Scientist: The target is a surface antigen domain-containing protein from Alphaproteobacteria, possibly just one domain of it: MSDEPALGSSDEAIASRNLQQALEKSLSGESLRWQNPSNGTSGTVTPVSTWKTANGTYCRSYRERITLGSGESVRRNGVACRSPEAVWRAT

The starting binder is a nanobody: EVQLVESGGGVVQPGGSLRLSCAASGFTFSSYHMSWVRQAPGKGPEWVSWINEDGSNKFYADSVKGRFTISRDNSKNTLYLQMNSLRPEDTALYYCARDLLTIDDADEAYSSQGTLVTVSS

Predicted complex (target, then binder):
């Protein structure tokens, strides 16, 4: 069984904070970069598409490009929708 | 007020094709990026495809690459999705959405019903 390169819990925490900021504030196509100084991992998140559902909820698609400290690349895509508390929740 | 009217859905067998249309009104269609989004029963929305204002750039979710083609005709204010090699997992309500550069604070009226695609043998 082949393991995909995995982010550690500290990487995931930083990436999650970065995602919340990007989805809330960045324009589509703008990358927001993050780094984990403890292990050399870095990444960007880029909102791709933004739409409003019929019930008024905003949703955005995004892509992440992550470079591990080893130099390996990880790409992730997702969709998140904004709650009334201004928290973006992955779907 | 923004209105998007989807059509072209239906019931089709696996391996079949459908072409969805989205007629837009209430905004300057040629000034906006557009997306197709789908939502299977009991699941959250899944972004499918995106196209820029003049159609020169297009992106697709990995799950549909090579099978679906997004296009637009700005003279007709219409967005299209050509869906080929359909699979049961493509079963969903499909809707088009005006793509925004960011969330905005304007409370625009919005109307979209979607069009249902059912892929079953």
């Amino acid at each position: 069984m082949s393991d995909e390169p995995a982010l550690g819990s500290s990487d995931e925490a930083i990436a999650s904070r970065n995602l919340q900021q990007a989805l809330e504030k960045s324009l589509s196509g703008e990358s927001l970069r993050w780094q984990n100084p403890s292990n050399g991992t870095s990444g960007t998140v880029t909102p791709v598409s933004t739409w409003k559902t019929a019930n008024g909820t905003y949703c955005r698609s995004y892509r992440e490009r992550i470079t591990l400290g080893s130099g390996e690349s990880v790409r992730r895509n997702g969709v998140a929708c904004r709650s009334p508390e201004a928290v973006w929740r992955a779907t | 007020e923004v209105q998007l009217v989807e059509s072209g859905g239906g019931v089709v067998q696996p391996g079949g094709s459908l072409r969805l249309s989205c007629a837009a009104s209430g905004f300057t269609f040629s000034s906006y990026h557009m997306s197709w989004v789908r939502q299977a029963p009991g699941k959250g929305p899944e972004w499918v495809s995106w196209i820029n204002e003049d159609g020169s750039n297009k992106f697709y979710a990995d799950s549909v690459k090579g099978r679906f083609t997004i296009s637009r005709d700005n003279s007709k204010n219409t967005l299209y999705l050509q869906m080929n090699s359909l699979r049961p997992e493509d079963t969903a309500l499909y809707y088009c959405a005006r793509d925004l550069l960011t969330i905005d604070d304007a409370d625009e009226a919005y109307s979209s019903q979607g069009t249902l695609v059912t892929v079953s043998s």

With both chains numbered sequentially, where does it sit?

Colleague: On the target's strands, around V48 to T53, Y58, R60, R82 and W88, and on the neighbouring helix and loop from L23 to S28. All structures and effects here are model predictions, plausible but not verified by measurement.

Scientist: What does A106W do in the binder? The alanine has no steady contact with the target.

Colleague: It is predicted to be harmful. The model cannot place the mutant reliably, perhaps because there is too little room for tryptophan.

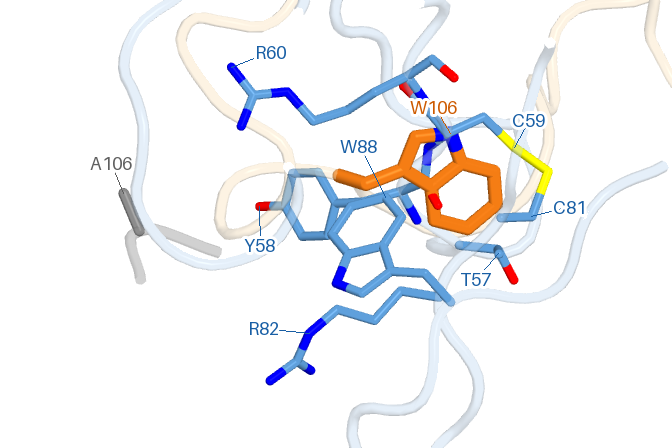
A106W overlaid on the earlier pose, with the old side chain gray, the new one orange, and target residues including Y58, R82 and W88 blue. Throughout, dashed lines are the polar contacts of just the one model drawn; the description keeps to bonds found in a majority of the models.

Scientist: And L101H? The leucine's backbone hydrogen-bonds to target S28 and R60.

Colleague: That mutant is expected to be a weaker binder, and its position is uncertain. Histidine has the same backbone groups, so its side chain may disturb how the loop presents them.

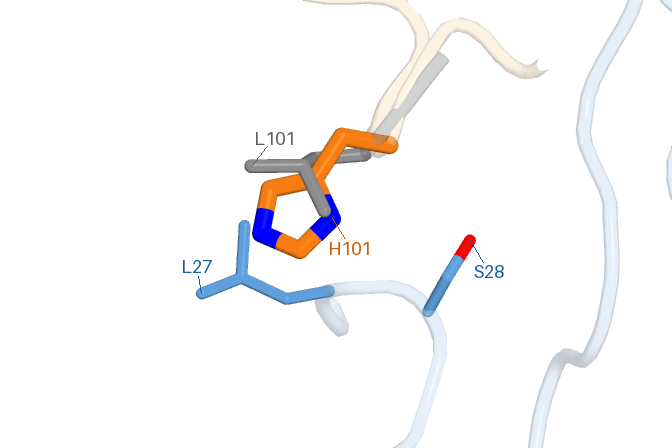
L101H beside target L27 and S28.

Scientist: Binder T102 rests against target L27. What about T102N?

Colleague: The predicted effect is positive, making this the current lead. Asparagine keeps that contact and hydrogen-bonds to the backbone of target K25, probably thanks to its longer polar reach. Binder Y95 and A109 also gain contacts with target W51 and K52, respectively, while binder L100 loses a bond to target T50.

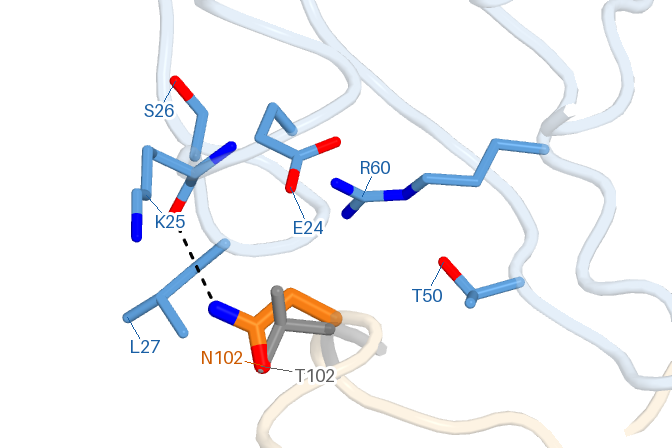
T102N with target K25, S26 and L27.

Scientist: In that lead, binder W50 lies against target V48 and S49. How does W50I fare?

Colleague: It is far less likely to bind, by the model. No dependable arrangement emerges, suggesting that isoleucine cannot replace the broad ring covering this strand.

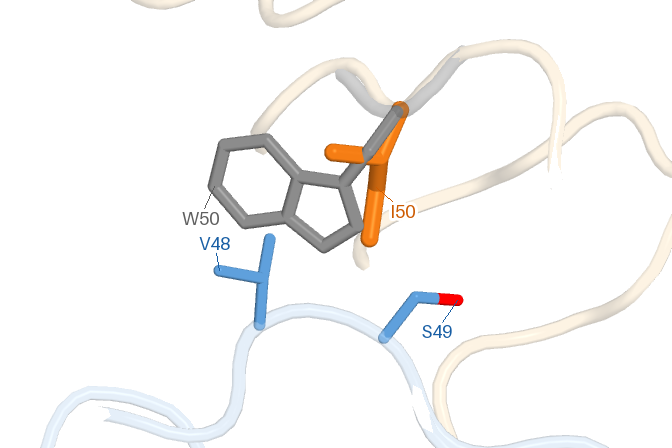
W50I overlaid on the earlier pose, beside target V48 and S49.

Scientist: What about D99T? The aspartate touches target S49 and hydrogen-bonds to both it and the backbone of target T50.

Colleague: The modelled interaction gets much weaker, with no settled docking. Threonine is shorter, branched and uncharged, so it probably cannot reproduce those bonds to the strand.

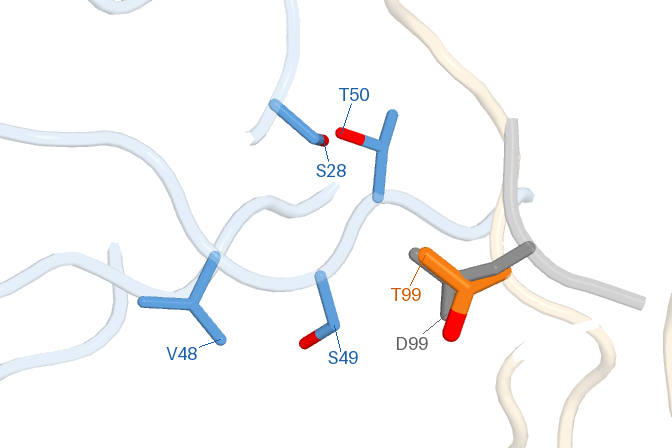
D99T near target S49 and T50.

Scientist: Suppose we use D99G/I103W, changing that aspartate along with an isoleucine that nestles against target Y58, R82 and W88.

Colleague: The pair is predicted to be very harmful, and the complex is poorly defined. Glycine removes the hydrogen-bonding side chain and may loosen the loop, though this mutant cannot separate the two substitutions.

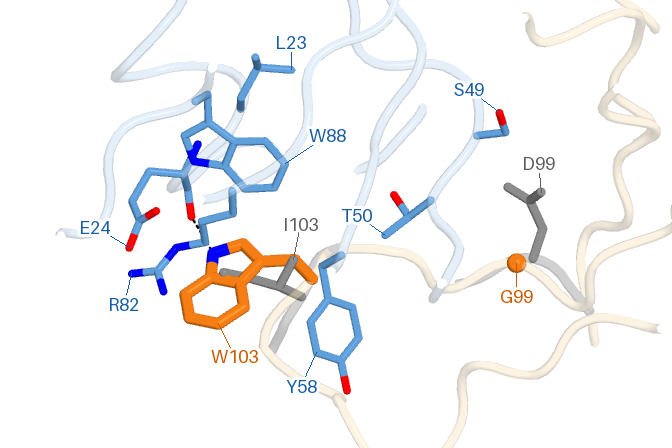
D99G/I103W with target S49, T50, Y58, R82 and W88.

Scientist: And D99N/I103R, at the same two contact points?

Colleague: A much weaker binder is expected, again without a reliable placement. Asparagine removes a negative charge, while arginine brings a positive one toward target R82. Either could contribute.

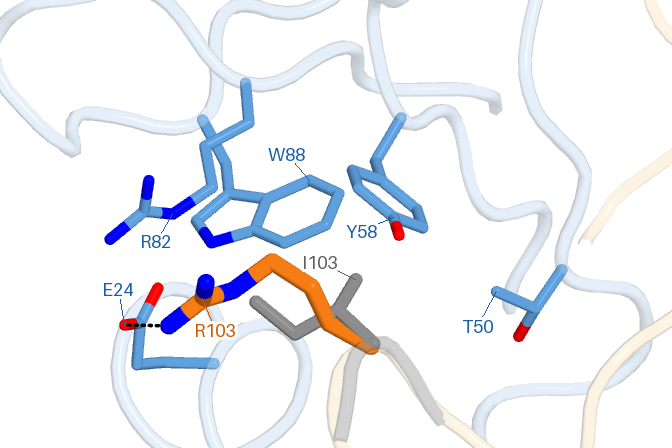
I103R among target E24, Y58, R82 and W88.

Scientist: What does N102S/I103V do? The asparagine meets target K25 and L27, and the isoleucine meets target Y58, R82 and W88.

Colleague: Its predicted effect is negative. Serine only grazes the target, losing the K25 bond, and valine keeps target Y58 and W88 but misses R82. Other contacts shift, including binder Y95 leaving target W51. The shorter side chains seem to lack reach.

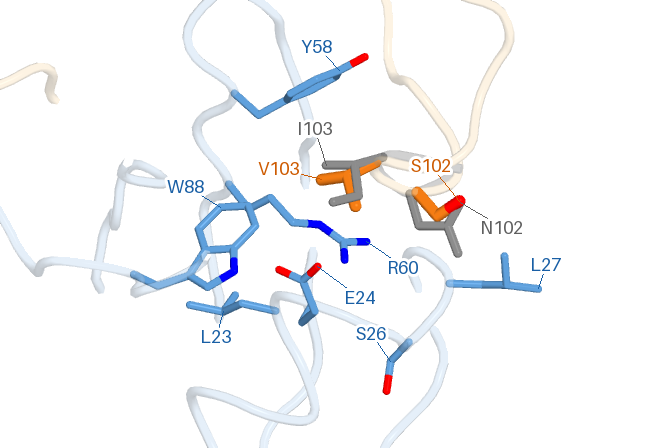
N102S/I103V near target L27, Y58 and W88.

Scientist: How about F59D/D99H? Binder F59 touches target V48 and R63, while binder D99 bonds to target S49 and T50.

Colleague: The model makes binding much less likely and finds no convincing fit. Exchanging an aromatic ring for a charge may cost packing, and histidine may suit the aspartate's place poorly. Their separate effects are unknown.

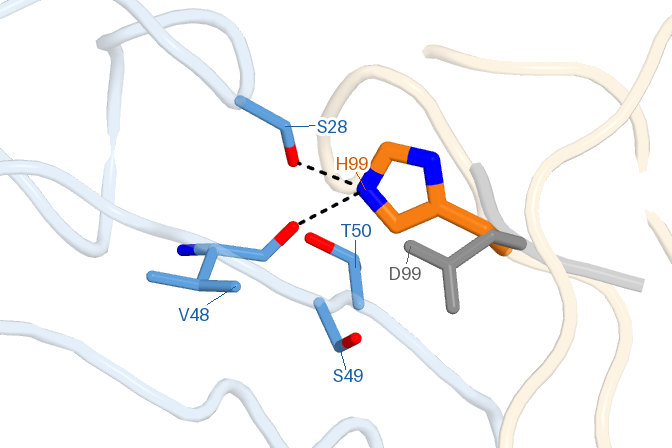
D99H beside target V48, S49 and T50.

Scientist: And R98Q/I103W? Binder R98 just brushes target T50, and binder I103 sits against target Y58, R82 and W88.

Colleague: This pair is predicted to be helpful, and joins T102N in the current lead. Glutamine only skims target T50 and W51. Tryptophan keeps the isoleucine's partners and reaches target E24, touching it and hydrogen-bonding to its backbone. Binder N102 and S111 also gain bonds to target R60 and A54, respectively. The larger ring is a plausible cause, but this pair alone cannot establish that.

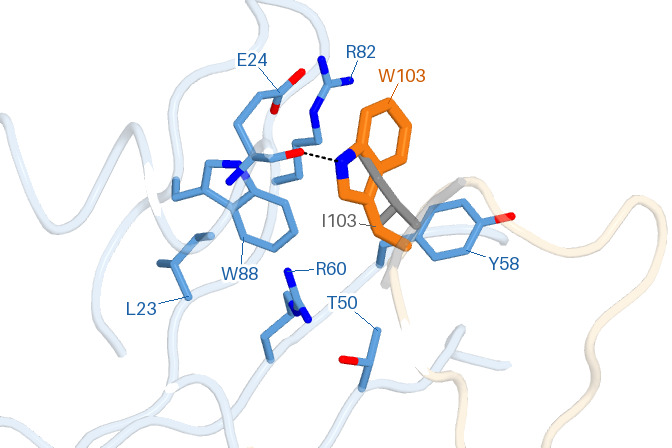
I103W among target E24, Y58, R82 and W88.

Scientist: From there, what about D99H/W103G? It replaces both that tryptophan and the aspartate bonded to target S49 and T50.

Colleague: The predicted effect is strongly negative, with no trustworthy docking. Glycine offers nothing in place of the ring, and histidine probably disrupts the strand bonds, so two anchors may go at once.

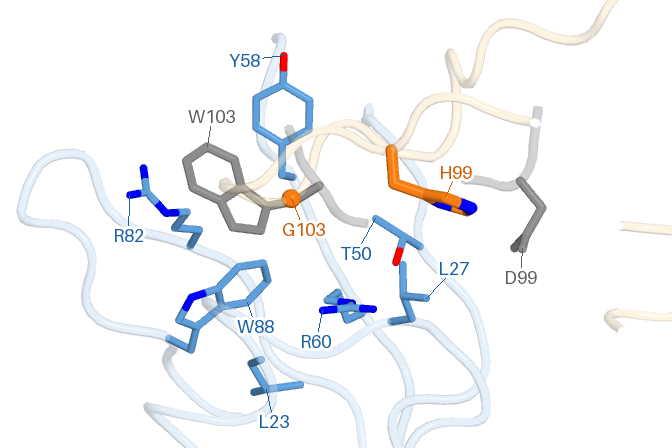
D99H/W103G with target T50, Y58, R82 and W88.

Scientist: What happens with D99N/N102R? The aspartate has those same bonds, and binder N102 now bonds to target R60 and the backbone of target K25.

Colleague: The modelled interaction gets weaker. Binder N99 still touches target S49 and bonds to the T50 backbone, but lacks the S49 hydrogen bond. Arginine leans on target L27 and makes neither of the old asparagine's bonds. Those polar losses may explain the decline.

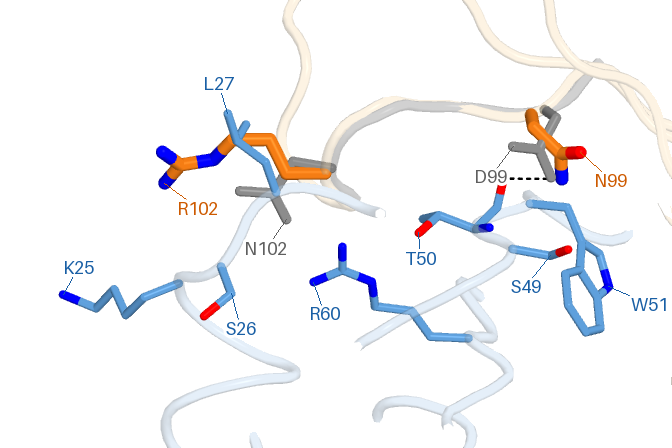
D99N/N102R near target K25, L27, S49 and T50.

Scientist: And L100F/N102R, with the same change at 102? Binder L100 touches target T50 and Y58, and its backbone bonds to target S28 and T50.

Colleague: This mutant is expected to be a stronger binder and becomes the current lead. Phenylalanine retains the contacts with target T50 but loses S28 and Y58, while arginine lies against target L27. Binder A106 now meets target Y58, although binder A109 and S111 lose their contacts. The loop may settle more favorably, but the contacts do not clearly explain the gain, and neither substitution is isolated.

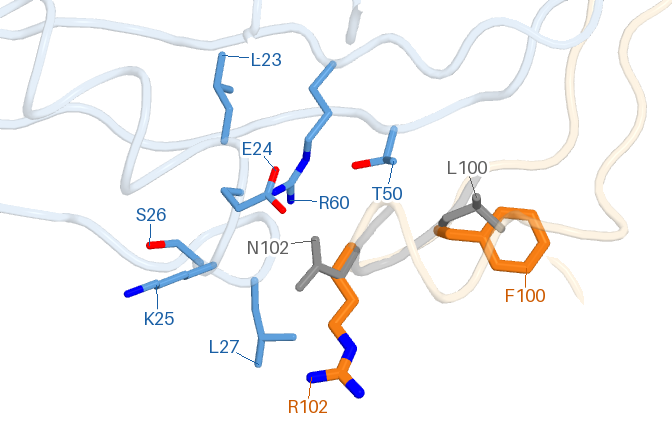
L100F/N102R with target L27, T50 and R60.

Scientist: What does reverting with W103I do? The tryptophan spans target E24, Y58, R82 and W88.

Colleague: Binding becomes less likely, by the model. Isoleucine touches target Y58, R60, R82 and W88, but no longer E24. This single substitution shows that tryptophan is preferred here, probably because it reaches the helix and offers a ring NH for hydrogen bonding.

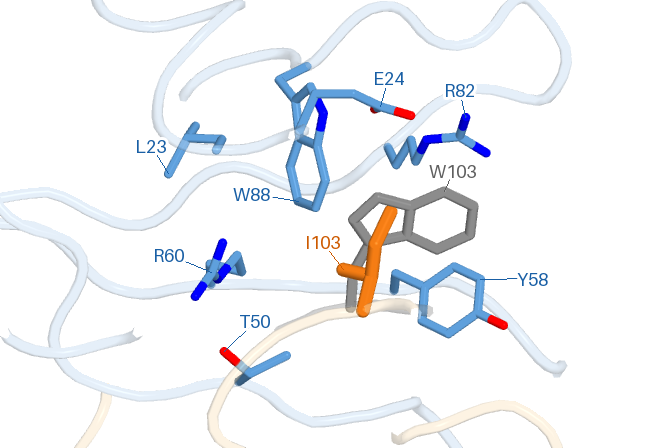
W103I among target E24, Y58, R60, R82 and W88.

Scientist: And W103I/A106G, which also changes the alanine resting on target Y58?

Colleague: That is predicted to be harmful relative to the current lead. Isoleucine again misses target E24, and glycine makes no lasting contact, though binder A109 regains target K52. Losing the tryptophan could suffice, so the alanine's share is unclear.

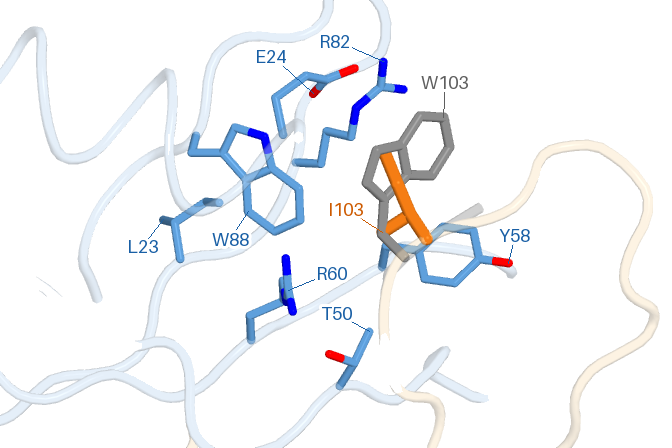
W103I beside target E24, Y58, R82 and W88.

Scientist: What about W103R/A109D? It replaces the same tryptophan and an alanine that only grazes target K52.

Colleague: A weaker binder is expected. Arginine forms a salt bridge with target E24 and touches target Y58 and R82, but sits near the latter's positive charge. Aspartate finds no steady partner, and binder A106 leaves target Y58 while binder F100 gains target W51. Repulsion and lost aromatic packing may outweigh the salt bridge.

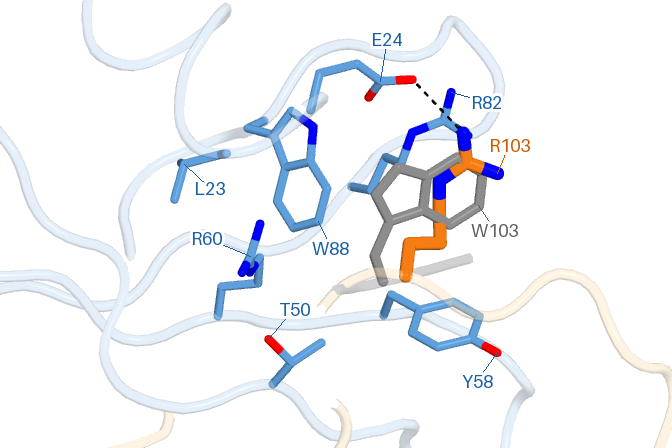
W103R among target E24, Y58, R82 and W88.

Scientist: Which design comes out best overall?

Colleague: The one carrying R98Q/L100F/T102R/I103W relative to the start. It is predicted to be a far stronger binder, with a confidently modelled interface: EVQLVESGGGVVQPGGSLRLSCAASGFTFSSYHMSWVRQAPGKGPEWVSWINEDGSNKFYADSVKGRFTISRDNSKNTLYLQMNSLRPEDTALYYCAQDFLRWDDADEAYSSQGTLVTVSS

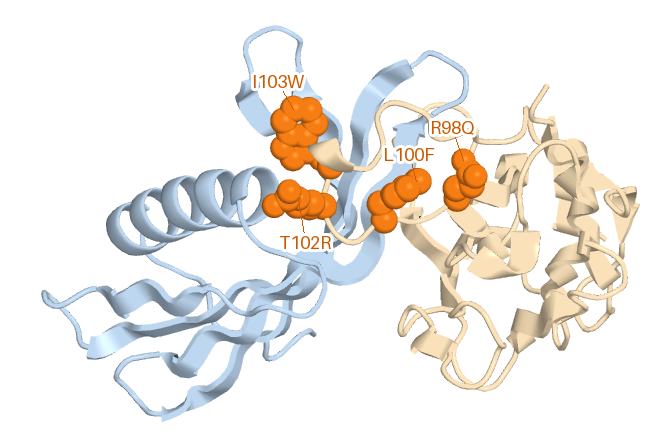
The whole final complex, with the target pale blue, the binder pale orange and the side chains of R98Q/L100F/T102R/I103W as orange spheres.

Scientist: So what does this target want from a binder?

Colleague: The predictions favor a binder loop that combines hydrogen bonds with broad packing. Aspartate at 99 meets target S49 and the T50 backbone, while the backbones of binder 100 and 101 pair with target T50 and S28. Leucine is preferred over histidine at 101. Tryptophan at 103 links the target's Y58, R82 and W88 patch to E24.

Phenylalanine at 100 and arginine at 102 are favored together, lying against target T50 and L27, and a small alanine at 106 fits beside target Y58. Glutamine at 98 has no demonstrated benefit of its own. Outside the loop, binder V37, W47 and A97 give target W51 a hydrophobic surface to rest on.

The predictions argue against replacing binder D99, since every mutant that does so fares worse, although only D99T tests it alone. They also discourage a smaller or positively charged residue at 103, tryptophan at 106, and isoleucine in place of binder W50, even though that ring has no steady contact in the final complex.